# Substitutions in a nanobody against a dATP/dGTP diphosphohydrolase domain

The target is a dATP/dGTP diphosphohydrolase N-terminal domain-containing protein: MSTKTTDILDRIKNERDRQNSLHGSEMDSKNSPGDWVSMVGHYLMKDVRRNGVYPSKENYEDSLIKAAAVIVAALEHTEIMENRKELI

The starting nanobody, numbered sequentially along its chain: QVQLAESGGGLVQAGGSLRLSCAASGRTYFFGEGGWFRQAPGKERDFVAGISGFGSRTYYADSVKGRFTITRDNYKNTLYLQMDSLKPEDTAVYYCKGRLFSIEEFVREEVWGQGTLVTVSS

A model of the two together, with the target as the first chain:
């Protein structure tokens, strides 16, 4: 595994650790697959969707790392699936 | 504290159209799943339409299929309900409901709007 790839994986791990330290991290066990997808998609699309504003390198990288960390969180919870009712 | 604000209600003649909007306050919150409900005088609040995160799936009560269209604009963080071919029985207070996420706090909230009145005259 390349040094660049290892560094990227470490950044994702650090962000996942940060997420676990937040007061809202307990909701992870209660999220539906739709909730996880909504969070990932938000990070991936927020800067691209803003009125033609080109993201800074820092904002773009931050969004990608956060999306990857949420994907890690989602994968950690695939065995604990709640039948969460959508708004229907 | 996140809030939802509906707009676009009013008085319209039967056969007419209205477009309802539901905007989330606070730039740190974004819509996941969302939907519209309605409550006619003396009746319970009923489901009208729902939309998944990113809009890949939409759902409609049988009474509005083919006439109403739910959409979302993730850029504006807004849900819409386009109501066509309106009937007097569509008269109700329409409520927006959403699952809203804070990216800064890593939390999810379920929120109702205050409601907007739609009156359809014959």
């Amino acid at each position: 595994m390349s040094t660049k790839t290892t560094d990227i994986l470490d950044r994702i791990k650090n962000e996942r650790d940060r997420q676990n330290s937040l007061h809202g991290s307990e909701m992870d066990s209660k999220n539906s697959p739709g909730d996880w997808v909504s969070m990932v998609g938000h990070y991936l699309m927020k800067d691209v969707r803003r009125n033609g504003v080109y993201p800074s390198k820092e904002n773009y990288e931050d969004s990608l790392i956060k999306a990857a960390a949420v994907i890690v969180a989602a994968l950690e919870h695939t065995e604990i699936m709640e039948n969460r009712k959508e708004l229907i | 504290q996140v809030q939802l604000a509906e707009s676009g209600g009013g008085l319209v003649q039967a056969g007419g159209s209205l477009r309802l909007s539901c905007a989330a306050s606070g730039r740190t919150y974004f819509f996941g799943e969302g939907g519209w409900f309605r409550q006619a005088p003396g009746k319970e609040r009923d489901f009208v339409a729902g939309i998944s995160g990113f809009g890949s799936r939409t759902y409609y009560a049988d009474s509005v299929k083919g006439r109403f269209t739910i959409t979302r604009d993730n850029y504006k963080n807004t849900l819409y309900l386009q109501m066509d071919s309106l009937k007097p029985e569509d008269t109700a207070v329409y409520y927006c409901k959403g699952r809203l996420f804070s990216i800064e706090e890593f939390v999810r909230e379920e929120v109702w709007g205050q409601g907007t009145l739609v009156t359809v005259s014959s």

All structures and outcomes here are computed rather than measured, so real binding may differ.

1. With F30S, predicted binding deteriorates relative to the starting design, our reference. The binder's Phe30, in CDR1, lies against the target's Ser38, Met39 and His42. With serine there, the model cannot place the binder reliably, which suggests that this arrangement needs the ring's support. The substitution is dropped.

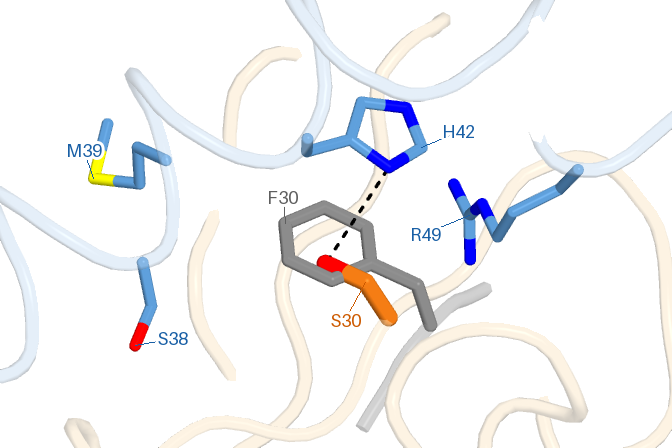
F30S beside target Ser38, Met39 and His42, with the old side chain in gray, the new one in orange and target residues in blue. Only one of the repeated predictions is pictured each time, with dashes for its possible hydrogen bonds; a bond that most other predictions lack is treated as absent in the text.

2. F101I+R108D is predicted to make the binder less potent than the reference. In CDR3, Phe101 touches target Asp35 and Met39, while Arg108 meets target Met27, hydrogen-bonds to Asn31 and forms a salt bridge with Asp35. The variant has no dependable pose and is set aside. Losing the ring could hurt, as could putting a negative charge near Asp35, but this round cannot separate the two.

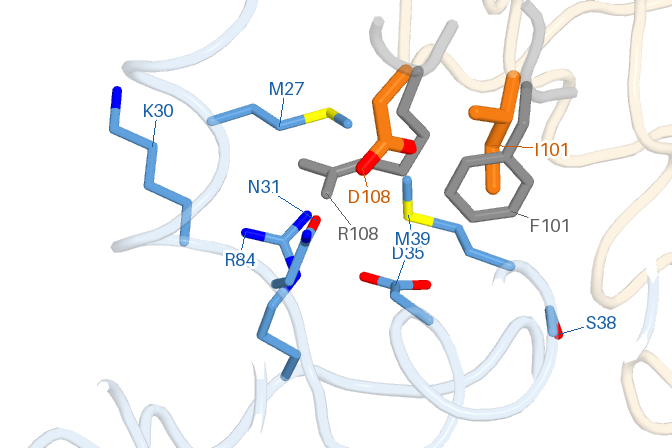
F101I+R108D laid onto the earlier design's pose, near target Met27, Asn31, Asp35 and Met39.

3. The R108M variant, modelled with the target, appears to be a stronger binder. Met108 gives up arginine's salt bridge and hydrogen bond and rests against target Asp35 and Met39. The binder shifts: Phe101 leaves target Asp35 and gains His42 and Tyr43, and Phe106 reaches target Val70, while Phe30 and Glu33 lose target Met39 and Leu87, respectively. Better seating of the CDR3 rings may outweigh the lost polar bonds. This variant becomes the reference.

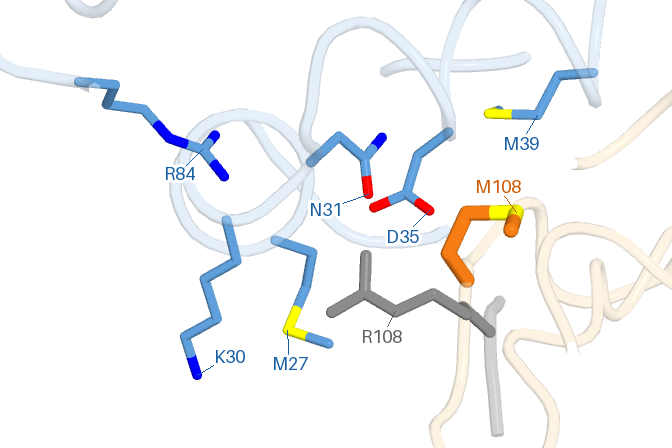
R108M with target Met27, Asn31, Asp35 and Met39.

4. The G32S variant's predicted engagement with the target remains about steady. The binder's Gly32 only grazes target Ser38, whereas serine hydrogen-bonds to target Asp35, against which binder Arg99 now also packs. Those gains may be cancelled out as the binder's Phe54 loses target Met45 and its Phe101 loses target His42. The reference keeps glycine.

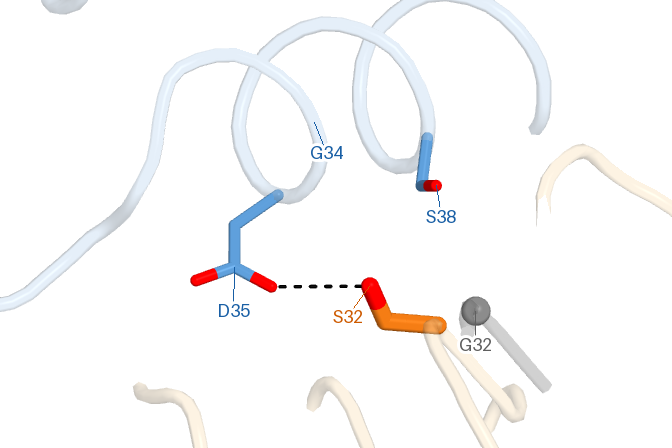
G32S with target Gly34, Asp35 and Ser38.

5. If the binder acquires F54Q+F101Y, the complex is expected to be far less stable. Phe54, in CDR2, covers target Val37, Ser38, Gly41 and Met45, and binder Phe101 sits among target Met39, His42 and Tyr43. Both substitutions bring polar groups to packed surfaces, where shedding water can be costly. No reliable pose emerges to show which matters more, and neither is kept.

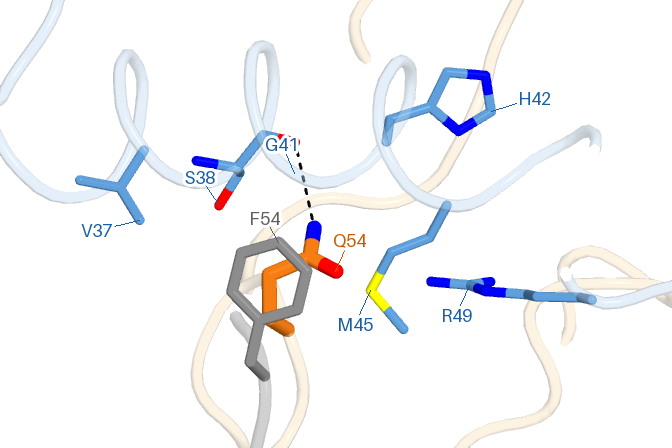
F54Q with target Val37, Ser38, Gly41 and Met45.

6. With F101M, computed binding falls below that of the reference. The binder's ring against target Met39, His42 and Tyr43 becomes a flexible chain, and the pose turns uncertain. Methionine is also hydrophobic, so the site probably favors a flat aromatic face as well as a nonpolar one. Phe101 stays.

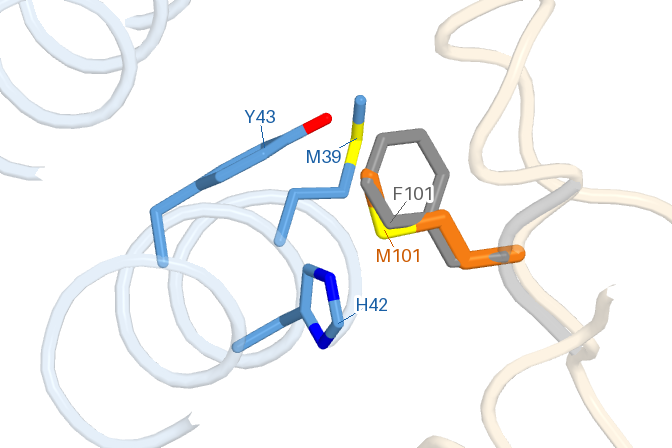
F101M with target Met39, His42 and Tyr43.

7. Y29S is predicted to make the binder more potent. Its Tyr29 has no consistent contact, but serine nestles against target His42 and hydrogen-bonds to it. CDR1 also swaps rings: Phe30 leaves His42, and Phe31 settles onto target Ser38, Gly41 and His42. The smaller residue may give the loop room to rearrange. Y29S joins R108M in the reference.

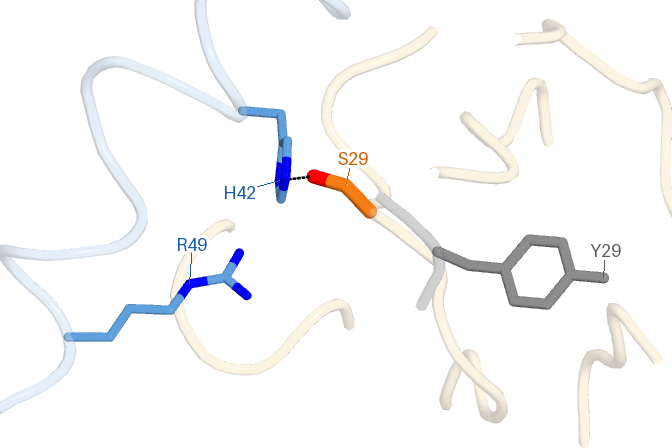
Y29S with target His42 and Arg49.

8. The F30S variant, modelled on this updated reference, appears to be a weaker binder. Neither residue at binder position 30 holds a lasting contact, yet the pose moves. The binder's Ser29 loses its hydrogen bond to target His42, and its Phe31 loses target Ser38 and Gly41. New contacts from binder Glu33 and Phe47 to target Leu87 and Ile88 apparently do not compensate. Phe30 may help shape the loop, and it is retained.

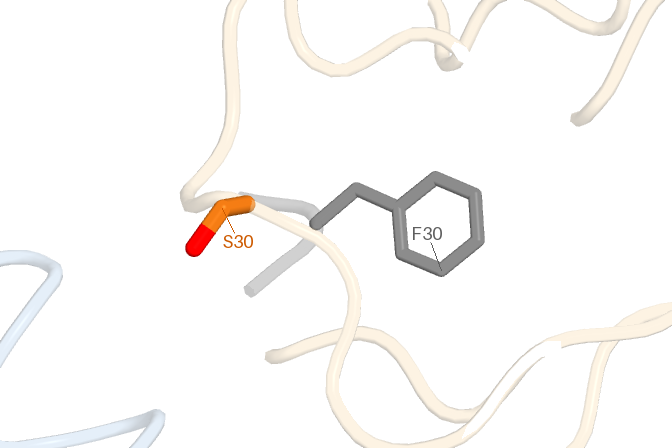
F30S, with no target residue close enough to draw.

9. The F101I variant's predicted engagement fades sharply. Without the binder's ring against target Met39, His42 and Tyr43, the model finds no convincing placement. Branched isoleucine, like methionine in round 6, probably cannot reproduce the broad face that phenylalanine offers these neighbors. The reference is unchanged.

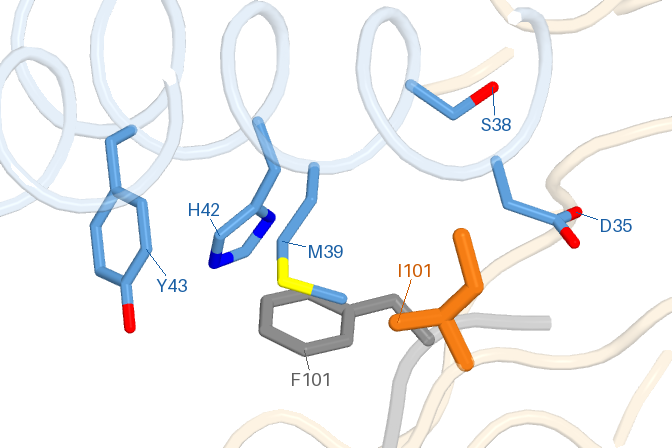
F101I with target Met39, His42 and Tyr43.

10. If the binder takes on F106A, the complex is expected to be less stable. Its Phe106 reaches target Gln19, Leu22, Met39 and Val70, a largely hydrophobic patch that a methyl group cannot span. The pose shifts and Ala106 makes a backbone hydrogen bond to target His23, seemingly a poor trade. Phenylalanine is kept.

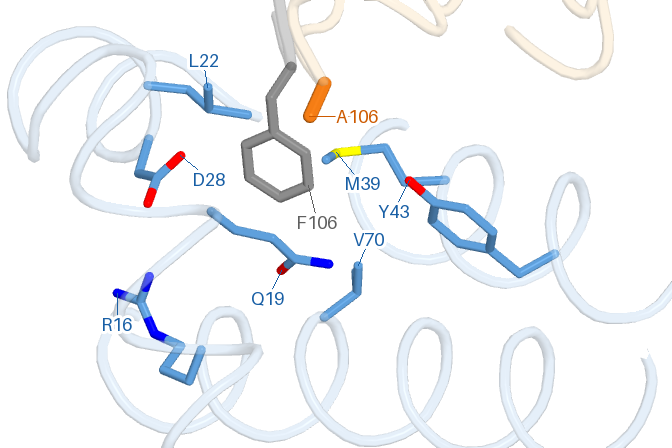
F106A with target Gln19, Leu22, Met39 and Val70.

11. With F30S+G34M, predicted binding deteriorates. Neither binder position has a persistent target contact before or after, so the contacts do not explain the result. F30S alone is already unfavorable in round 8, leaving the effect of G34M unclear. Both are discarded.

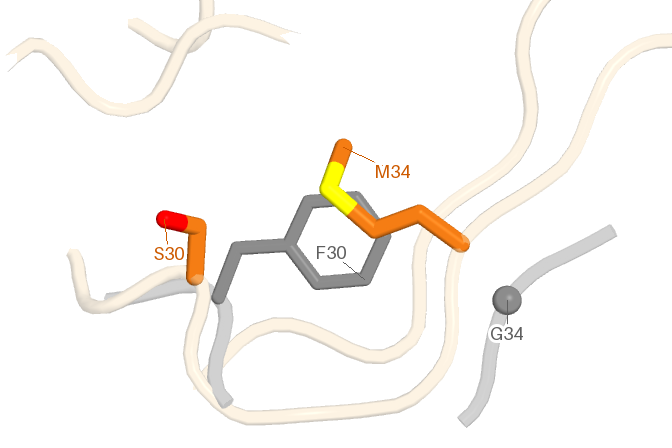
F30S+G34M, with no target residue near enough to show.

12. E33D+F54T is predicted to leave the binder less potent. Where its Glu33 has no regular partner, Asp33 hydrogen-bonds to target Ser32 and touches Leu87, but also approaches the like-charged Asp35. The binder's Phe54 leans on target Val37, whereas Thr54 only brushes target Gly34 and Val37 in a shifted pose. Repulsion and reduced packing could both contribute, and the pair is dropped.

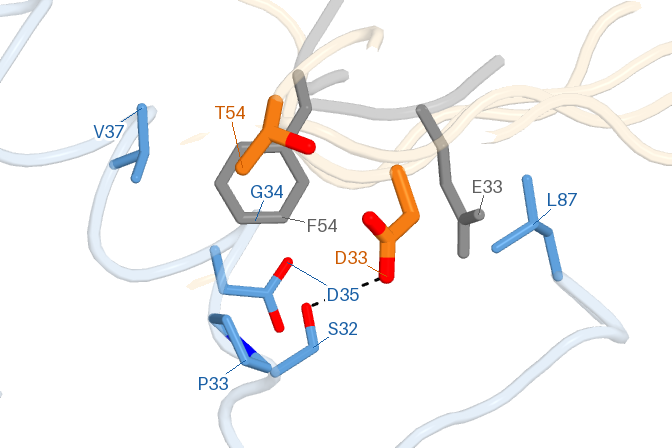
E33D+F54T with target Ser32, Gly34, Asp35, Val37 and Leu87.

13. The M108L variant, modelled in the complex, looks like a weaker binder. Leucine touches target Asp35 and Met39 just as methionine does, so the contacts offer no explanation. Given that arginine also fares worse here, a side chain that is both uncharged and unbranched may fit best. The binder keeps Met108.

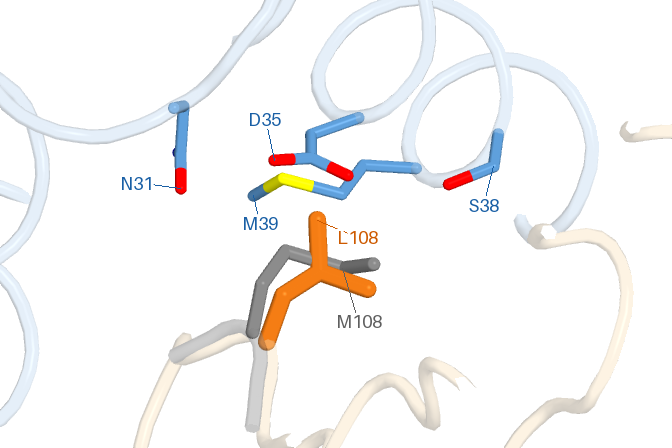
M108L with target Asp35 and Met39.

14. The F54T variant's engagement is predicted to fade. The binder's Phe54 rests on target Val37, while threonine makes no sustained contact, probably because it is too short. This isolates one substitution from round 12 and shows that it is unfavorable even without E33D. Phe54 remains.

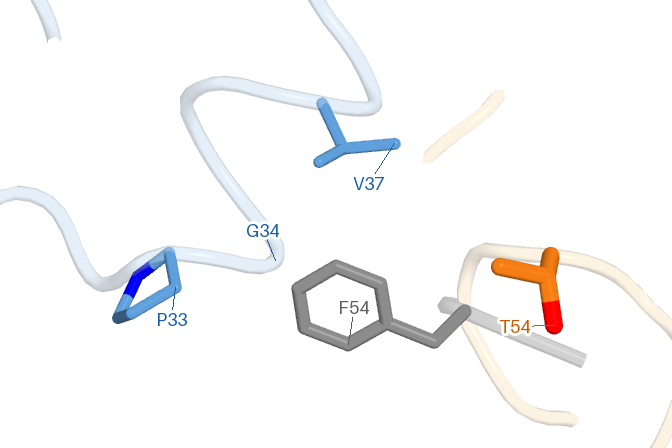
F54T with target Pro33, Gly34 and Val37.

15. Should the binder acquire F31W+F101P, the computed complex is far less stable. Its Phe31 covers target Ser38, Gly41, His42 and Met45, but the bulkier tryptophan merely skims Ser38. Pro101 keeps target His42 and loses Met39 and Tyr43. As the binder moves, its Phe30 takes over target Ser38 and Gly41, while its Ser29, Ile103 and Phe106 each lose some packing. Either substitution could be responsible, and neither is carried forward.

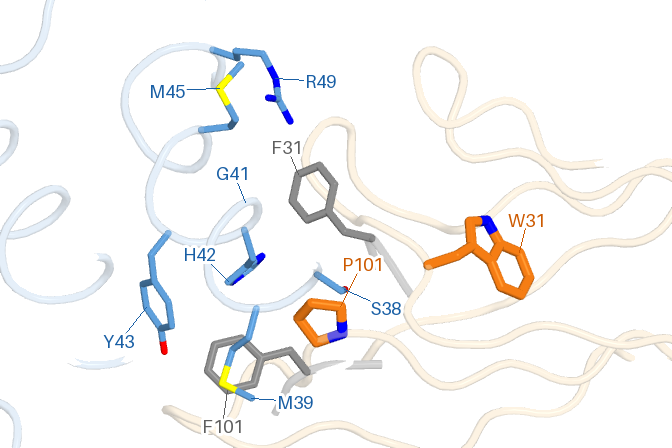
F31W+F101P with target Ser38, Met39, Gly41, His42, Tyr43 and Met45.

16. With G53A+I103P, predicted binding improves. The binder's Ala53 reaches target Gly34, where glycine made no steady contact, and its Pro103 preserves isoleucine's contact with target His42. Both substitutions restrict backbone motion and may help hold their loops in shape, although neither can be credited alone. Both enter the reference.

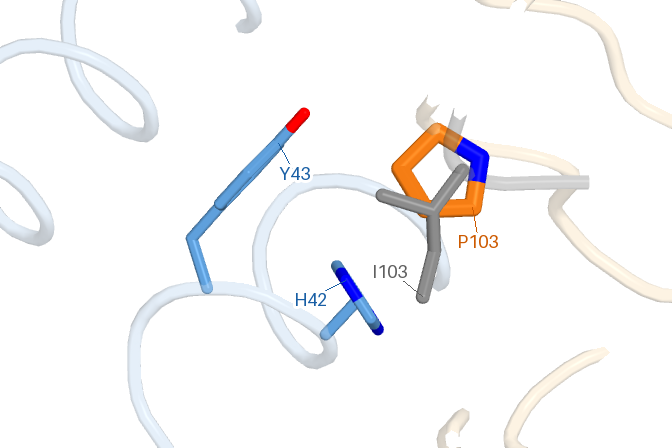
I103P with target His42 and Tyr43.

17. G32R is predicted to make the binder far less potent. Its Gly32 scarcely meets target Ser38, whereas arginine forms a salt bridge with target Asp35, hydrogen-bonds to target Ser32 and lies along Gly34, Asp35 and Ser38. However, binder Phe31 loses target Ser38, Gly41 and His42, as binder Phe30 moves onto Ser38 and Met45. Displacing Phe31 probably costs more than the polar bonds return, and glycine stays.

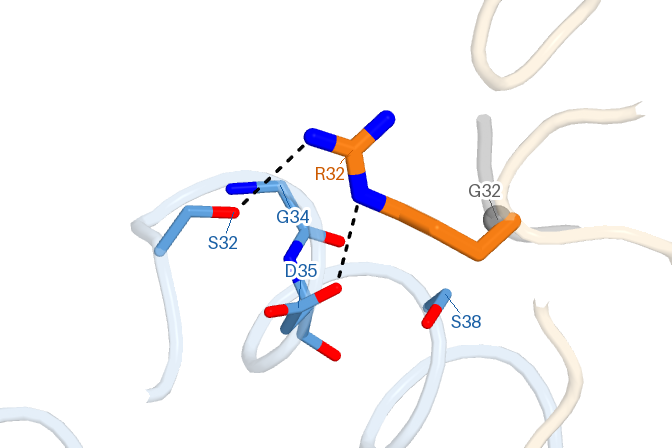
G32R with target Ser32, Gly34, Asp35 and Ser38.

The best design carries Y29S+G53A+I103P+R108M: QVQLAESGGGLVQAGGSLRLSCAASGRTSFFGEGGWFRQAPGKERDFVAGISAFGSRTYYADSVKGRFTITRDNYKNTLYLQMDSLKPEDTAVYYCKGRLFSPEEFVMEEVWGQGTLVTVSS

It is predicted to bind far better than the starting nanobody, with moderate confidence in the modelled interface.

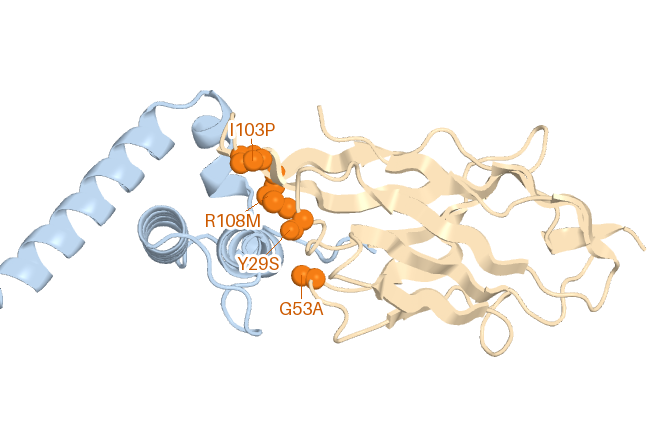
The whole final complex, with the target in pale blue, the binder in pale orange and the side chains that differ from the start as orange spheres.

For this target, the predictions favor aromatic packing on a helical surface. The binder's Phe31 and Phe54 cover the target stretch from Val37 to Met45, its Phe101 meets target Met39, His42 and Tyr43, and its Phe106 fills the patch around target Leu22, Trp36, Met39 and Val70. Around those rings, the favored binder has a small hydrogen-bonding residue at 29, methionine at 108, and Ala53 together with Pro103. It also keeps Phe30, apparently for loop shape, and an Arg99 salt bridge to target Asp35.

The predictions argue against trading the binder's Phe54, Phe101 or Phe106 for smaller or nonaromatic side chains, and against a bulky residue at its position 32. They also give little reason to pursue extra polar bonds to target Asp35 when the price is ring packing.